# Side-chain edits in a minibinder against a CopG family regulator

The target is a CopG family transcriptional regulator from Novosphingobium.

Target sequence: MTNKVRYQLFLPEPLSARLLEEANRPGVTKSDILVQALTVWLDRRGRKELDDRFGRRLDRIAELLDRLLRDSHIELETLALFIRYELAINPPLAENDAAGRAAGSLRFEAFLSQVARQVGQGKRTLDQDGGR

Starting binder sequence: DPLEALARLLEEDAPGQDARTRELAAELRASYDRMAAQGGATGAQIREYFAIALALIRSIKQSRIDQTLND

Modelled complex:
Amino acid sequence: MTNKVRYQLFLPEPLSARLLEEANRPGVTKSDILVQALTVWLDRRGRKELDDRFGRRLDRIAELLDRLLRDSHIELETLALFIRYELAINPPLAENDAAGRAAGSLRFEAFLSQVARQVGQGKRTLDQDGGR
Amino acid sequence: DPLEALARLLEEDAPGQDARTRELAAELRASYDRMAAQGGATGAQIREYFAIALALIRSIKQSRIDQTLND
Repeated sequence: MTNKVRYQLFLPEPLSARLLEEANRPGVTKSDILVQALTVWLDRRGRKELDDRFGRRLDRIAELLDRLLRDSHIELETLALFIRYELAINPPLAENDAAGRAAGSLRFEAFLSQVARQVGQGKRTLDQDGGR
Repeated sequence: DPLEALARLLEEDAPGQDARTRELAAELRASYDRMAAQGGATGAQIREYFAIALALIRSIKQSRIDQTLND
């Protein structure tokens, strides 16, 4: 890349005066200044375009996070509502009510099994088909 | 009625989701309707309702993640 190509251009007078002032230093030419400025400008354009594209991806991820936070708030409220109903339905057990404690444990295990069935069906299908 | 309000809220999130999410939303509505038609609910019906609701919330979350990653 040792070949040079000639270009002719017109500069606004104030800019031209500033260029001449900078090129008036020893060892500095107008061409050197312009080549460096164009190189920086071209490099920044490429970086800006990449940054803009990356920024759009980050915006989509941020939107997903906002939606997931809303879902988590709903999940917490759902849990609180569930507890409210359980407290209303199930009065406190007597201190020595072993049969009541055993029945509660059986209902808890049945509930966990029911949740696992609902979650497991969906997850297994997606894990096999999604190929992530 | 908090149970109806929750079912409606989650149904609003289900359209445009995958088929499993829409199926869970329909199951949640059906569970609520059975309790409403009886004029009351057993403890087992309440646990069934909330098991479906929790699975549905998880399904909605997963569907949002999958749509974002596939797009």

All structures and outcomes described here are computational predictions, and none has been checked by experiment.

## Contacts across the three binder helices

Candidate 1, R20S+E27M, is predicted to be unfavorable for binding relative to the starting design, which serves as the baseline. In binder helix 2, R20 hydrogen-bonds to target Q118, including its backbone, and to target Q121, while E27 only grazes target Q118. Serine probably cannot span the same distance, but the candidate has no reliably modelled complex in which to check this. Neither edit is kept.

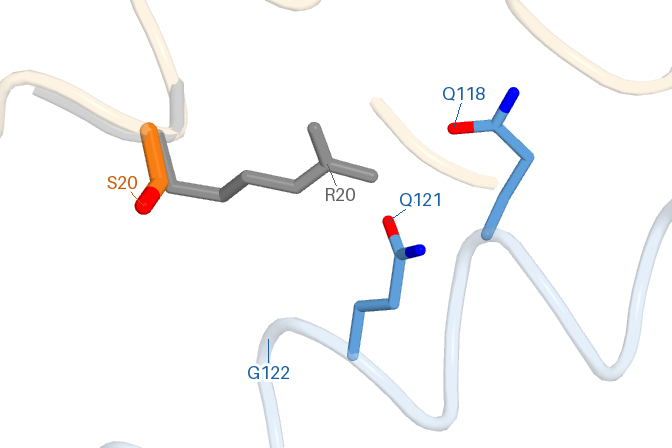
R20S overlaid on the baseline pose near target Q118, Q121 and G122, with the old side chain gray, the new one orange and target residues blue. Each close-up shows one of several predicted models, with close polar atoms joined by dashes; the description keeps to bonds found in a majority of the models.

Predicted binding after R47M+A51N, candidate 2, is weaker. In binder helix 3, R47 lies against target F82 and R107 and forms a salt bridge with target E86, while A51 sits against target F111 and Q114. Methionine removes a like charge near target R107 but cannot form the bridge, and asparagine may crowd a site that fits alanine. The new pose is uncertain, and the baseline stands.

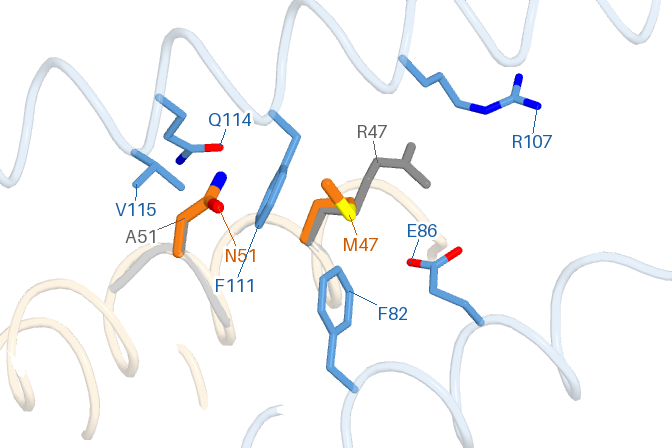
R47M+A51N overlaid on the baseline pose, with target F82, E86, R107, F111 and Q114.

For candidate 3, L3Y+L54K+Q62M, the computed effect on binding is unfavorable. Binder L3, in helix 1, contacts target L81 and Y85. In helix 3, L54 meets target F111 and Q62 has no stable partner. Placing a charged lysine in a nonpolar site is a plausible cost, although the edits are not separated and the candidate cannot be placed reliably. It is dropped.

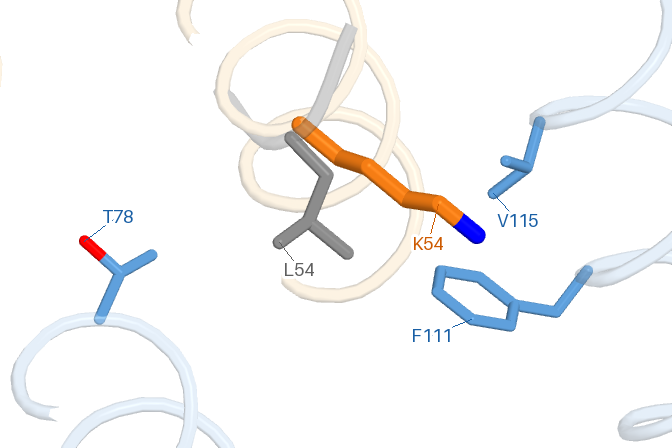
L54K overlaid on the baseline pose, with target T78, F111 and V115.

The predicted affinity of candidate 4, K61E+Q62M+L69T, trails that of the baseline. Of these helix 3 residues, only K61 engages the target steadily, lying against its L68 and D71 and pairing with its E75. No dependable pose emerges, but glutamate would be expected to repel both acidic neighbors. The starting design remains the baseline.

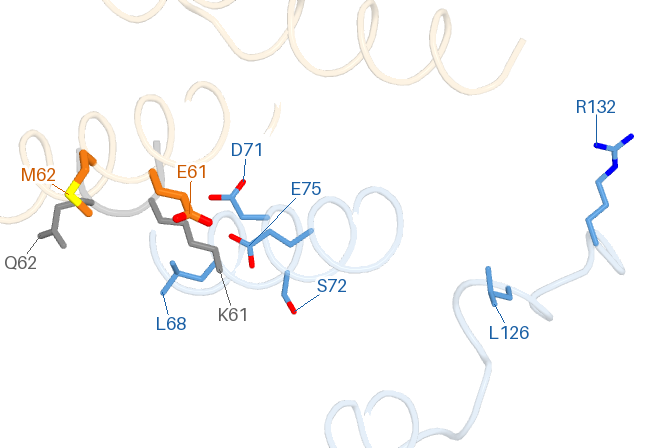
K61E+Q62M with target L68, D71, S72, E75 and L126.

With P2E, candidate 5, modelled binding improves over the baseline. At the start of binder helix 1, glutamate keeps proline's contact with target L81 and adds a salt bridge to target R84, the likely source of the gain. Farther away, binder I57 and I65 gain contacts with target I74 and L64, respectively. P2E is carried forward.

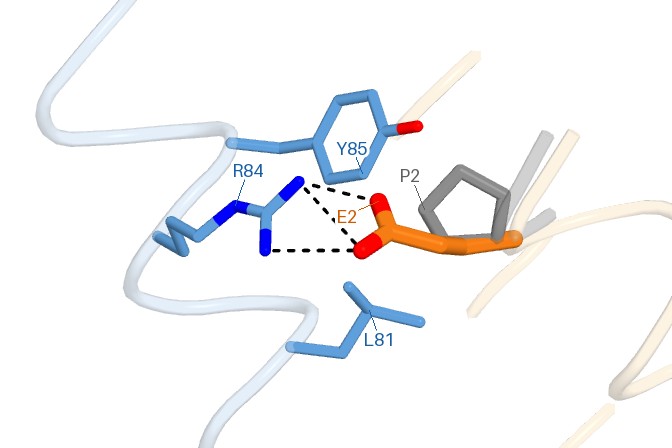
P2E with target L81, R84 and Y85.

## The central aromatic patch and its flanks

Candidate 6, F50Y+A51T+R64L, is predicted to be strongly unfavorable. In binder helix 3, F50 nestles among target T78, L81, F82 and Y85, A51 meets target F111, Q114 and V115, and R64 forms a salt bridge with target D71. The edits add a hydroxyl and a branched side chain at closely packed sites and remove the bridging charge. Any of these could matter, and the bound arrangement is unresolved. None is kept.

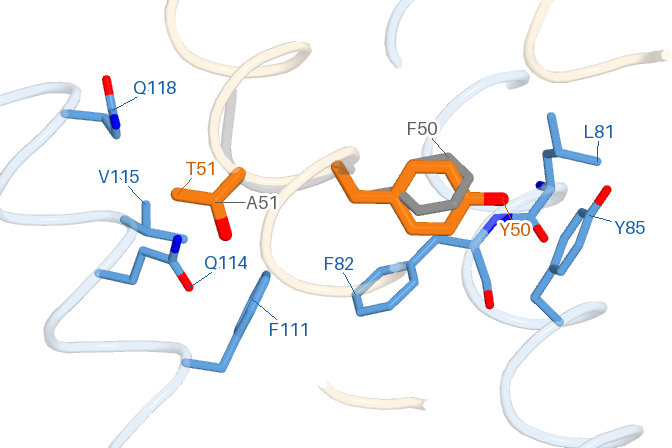
F50Y+A51T overlaid on the baseline pose, with target L81, F82, Y85, F111, Q114 and V115.

Computed binding after F50V+I57M+K61N, candidate 7, is much weaker. Valine offers far less surface than binder F50, methionine replaces the branched I57 that rests on target I74, E75 and T78, and asparagine lacks the charge that pairs K61 with target E75. Helix 3 may thus lose several supports at once, though no trustworthy pose shows this. The baseline is unchanged.

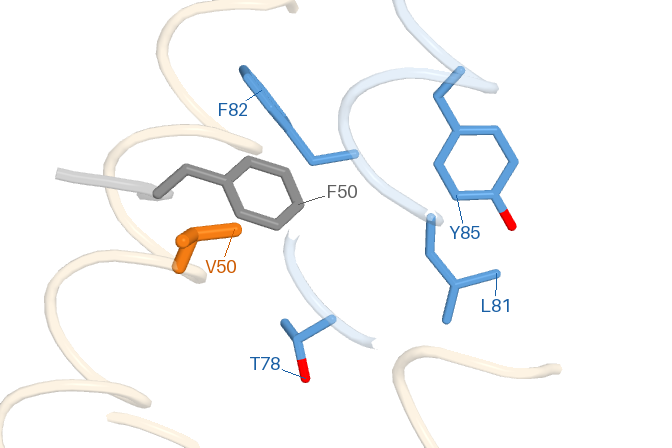
F50V with target T78, L81, F82 and Y85.

For candidate 8, R20G, the predicted effect is unfavorable. Binder R20 hydrogen-bonds to the target's Q118 backbone and Q121, whereas glycine holds no steady contact. Binder I52 gains a contact with target Q118, and binder R47 loses its packing against target R107. In this baseline, the arginine appears to help tether helix 2, and the edit is not adopted.

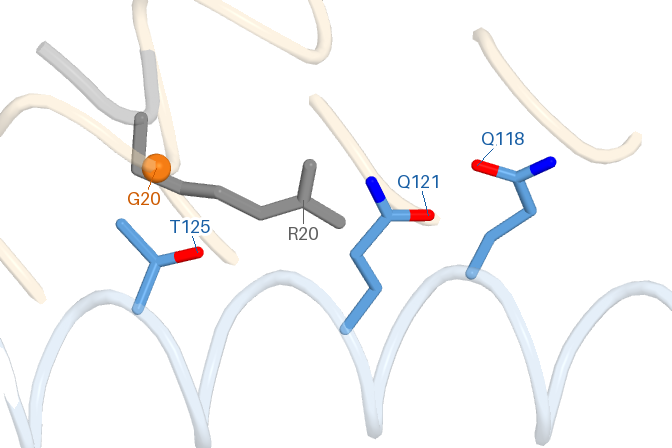
R20G with target Q118, Q121 and T125.

The modelled affinity of candidate 9, E2I+E48H, falls far below that of the baseline. Isoleucine cannot keep the salt bridge from binder E2 to target R84, while E48, in helix 3, only brushes target Q114. The starting design also lacks that bridge, so its loss may be only part of the cause. The pose is uncertain, and both edits are dropped.

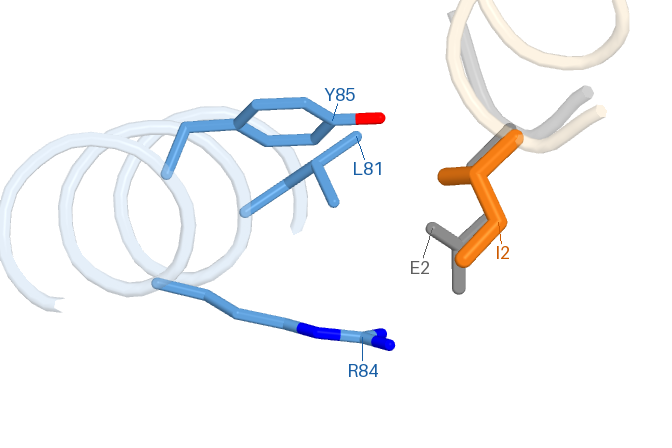
E2I with target L81, R84 and Y85.

With L54F+D71N, candidate 10, predicted binding improves. In the baseline, binder L54 only skims target E75, T78 and F111, whereas phenylalanine packs against these and also target L79 and F82. The binder's terminal residue 71 stays in marginal contact with target R60. Better filling of the central patch is therefore the likelier explanation, although L54F is not tested alone. Both edits are carried forward, despite lost contacts from binder I46 to target F82 and binder I57 to target I74, and a lost salt bridge from binder R47 to target E86.

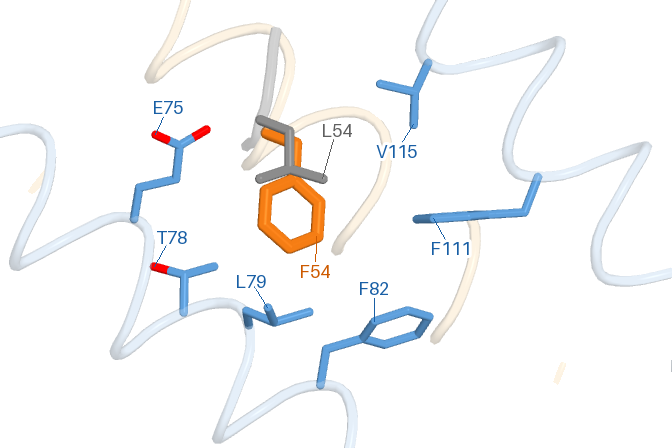
L54F with target E75, T78, L79, F82 and F111.

Candidate 11, L6V+F50Y+I52V, is computed to be strongly unfavorable. Valine shortens both binder L6, which rests on target T78 from helix 1, and I52, which scarcely reaches target Q118. F50Y again accompanies a large loss, suggesting that its hydroxyl fits poorly near target L81, F82 and Y85. The edit is not isolated, however, and no reliable pose is available. The baseline stands.

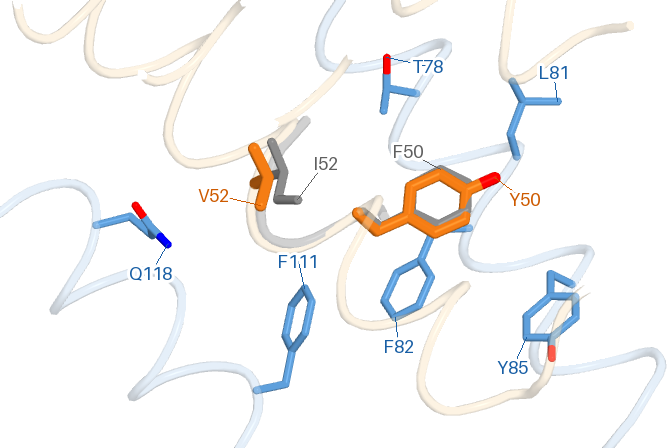
F50Y+I52V with target T78, L81, F82, Y85, F111 and Q118.

## The polar margins and neighboring packing sites

Predicted binding after R58N, candidate 12, is about the same. Both side chains contact target V119 from binder helix 3, so arginine's charge and length seem to add little here. The baseline retains R58.

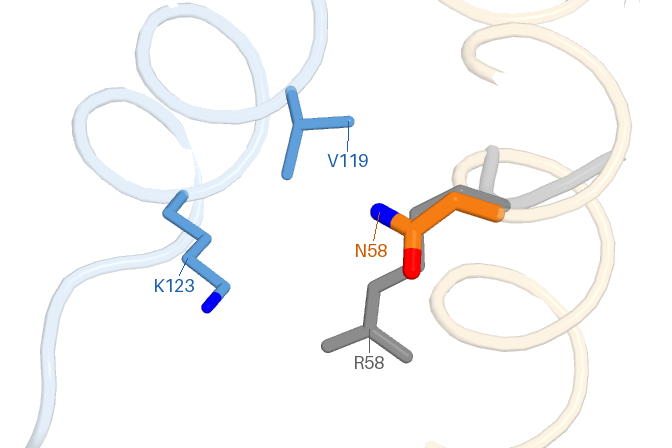
R58N with target V119 and K123.

For candidate 13, D13Q, essentially no effect on binding is predicted. Binder D13, in helix 1, forms a salt bridge with target R70 but also lies near the like-charged target D71. Glutamine makes no lasting contact, so lost attraction and relieved repulsion may cancel. The edit is not kept.

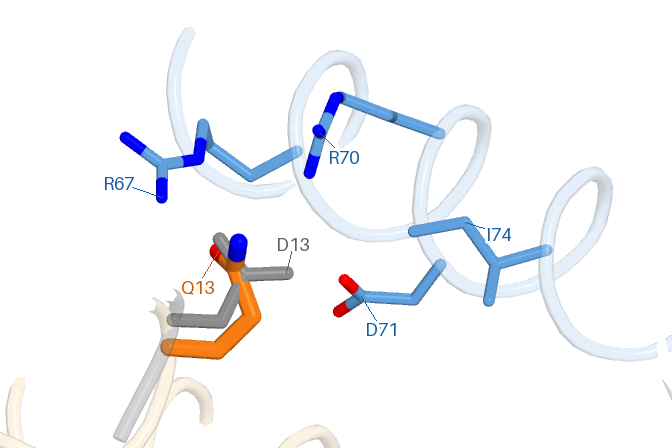
D13Q with target R67, R70, D71 and I74.

The computed affinity of candidate 14, D18S+E48A+R58N, exceeds that of the baseline. Before and after, binder loop residue 18 has no steady partner, residue 48 grazes target Q114 and residue 58 contacts target V119, so the edited sites do not explain the gain. Elsewhere, binder E27 acquires a hydrogen bond to target Q118. Since R58N alone is neutral, the other edits or the combination presumably act indirectly. All three enter the baseline.

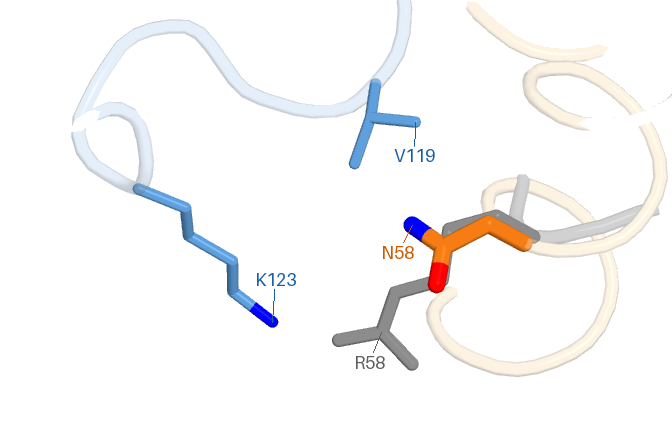
R58N beside target V119 and K123.

With L24F+I46M+A51T, candidate 15, modelled binding deteriorates sharply. Binder L24, in helix 2, lies on target Q118. In helix 3, I46 meets target Y85 and I89, and A51 meets target F111 and Q114. The candidate's placement is unresolved. Each enlargement of A51 coincides with a loss, consistent with limited room there, though always alongside other edits. None of these edits is retained.

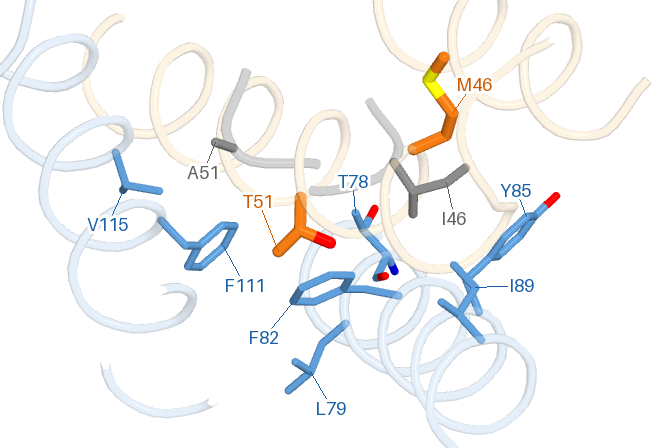
A51T+I46M overlaid on the baseline pose, with target F82, Y85, I89, F111 and V115.

Candidate 16, P15R+R20G, is predicted to be favorable. Binder loop residue 15 has no steady target contact in either form. Glycine gives up the hydrogen bond from R20 to the target's Q118 backbone and lightly touches target Q121, G122 and R124. Meanwhile, binder L24 gains packing and E27 a hydrogen bond with target Q121, and binder S59 bonds to the backbone of target G122.

Removing the arginine may let the surfaces settle closer once binder E27 engages target Q118. Because R20G alone is unfavorable in candidate 8, the result probably depends on P15R, the intervening edits or both. The pair is carried forward.

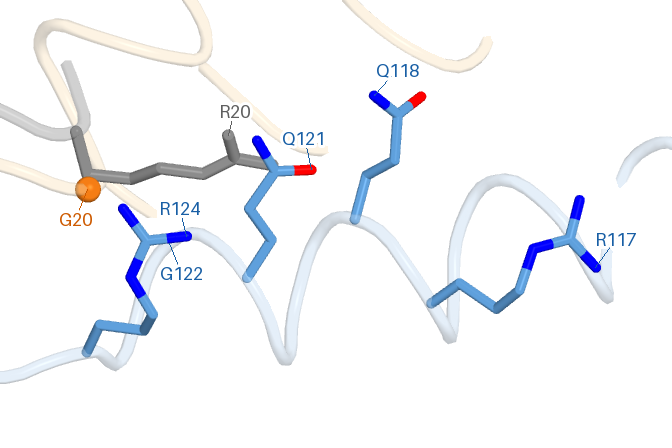
R20G with target R117, Q118, Q121, G122 and R124.

Predicted binding after D13Q+R64K, candidate 17, is weaker. Binder Q13 loses the salt bridge to target R70 and only brushes target D71. In helix 3, K64 keeps arginine's salt bridge to target D71 and contact with target R67, and avoids the like charge of target R70, but no longer packs against target D71. The neutral result for D13Q on an earlier baseline points tentatively to R64K or to the combination. Neither edit is kept.

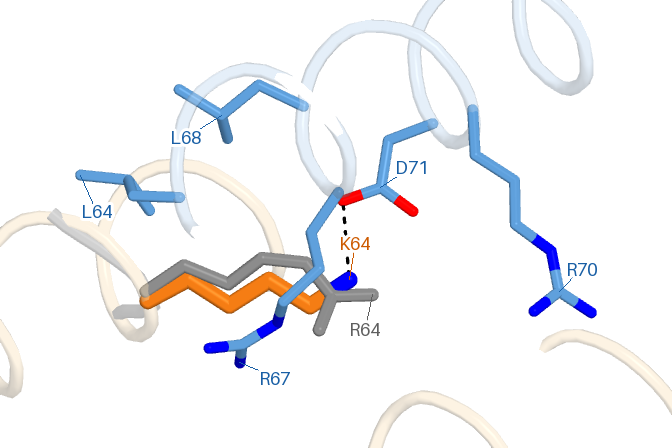
R64K with target L64, R67, L68, R70 and D71.

## The interface as a whole

The best design is candidate 16, which carries P2E+P15R+D18S+R20G+E48A+L54F+R58N+D71N. It is predicted to bind far better than the starting design, and its interface is modelled with confidence.

Final binder sequence: DELEALARLLEEDARGQSAGTRELAAELRASYDRMAAQGGATGAQIRAYFAIAFALINSIKQSRIDQTLNN

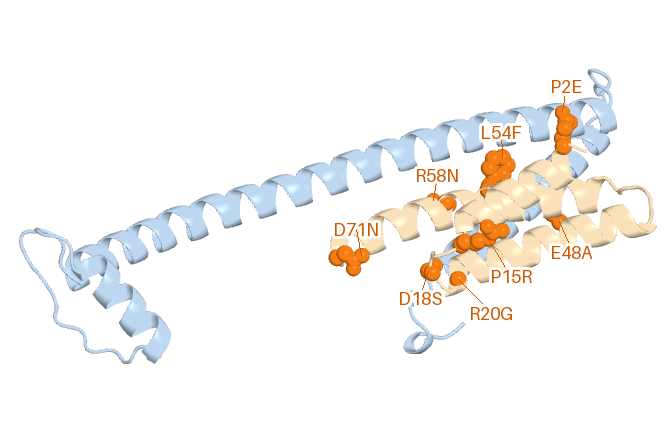
The final complex, with the target pale blue, the binder pale orange and side chains that differ from the start as orange spheres.

The predictions favor a nonpolar center on binder helix 3, with phenylalanines at 50 and 54 covering target T78, L79, L81, F82, Y85 and F111, and a small alanine at 51. Aliphatic binder residues L3, L6, L9, I46, I57 and I65 extend this surface.

Around it, they favor complementary charges: an acid at binder position 2 for target R84, lysine at 61 for target E75 and, more tentatively, arginine at 64 for target D71. Along target Q118 to R124, the preferred arrangement combines packing by binder L24 with polar bonds from binder E23, E27 and S59. Glycine at binder position 20 is favored only in the later design that also carries R15, while positions 13 and 58 each tolerate a neutral amide.

The predictions argue against enlarging binder A51, replacing F50 with tyrosine or valine, placing lysine at 54, or removing the charges at 2 and 61. These cautions all come from combined edits, so the cost of each individual change remains an inference.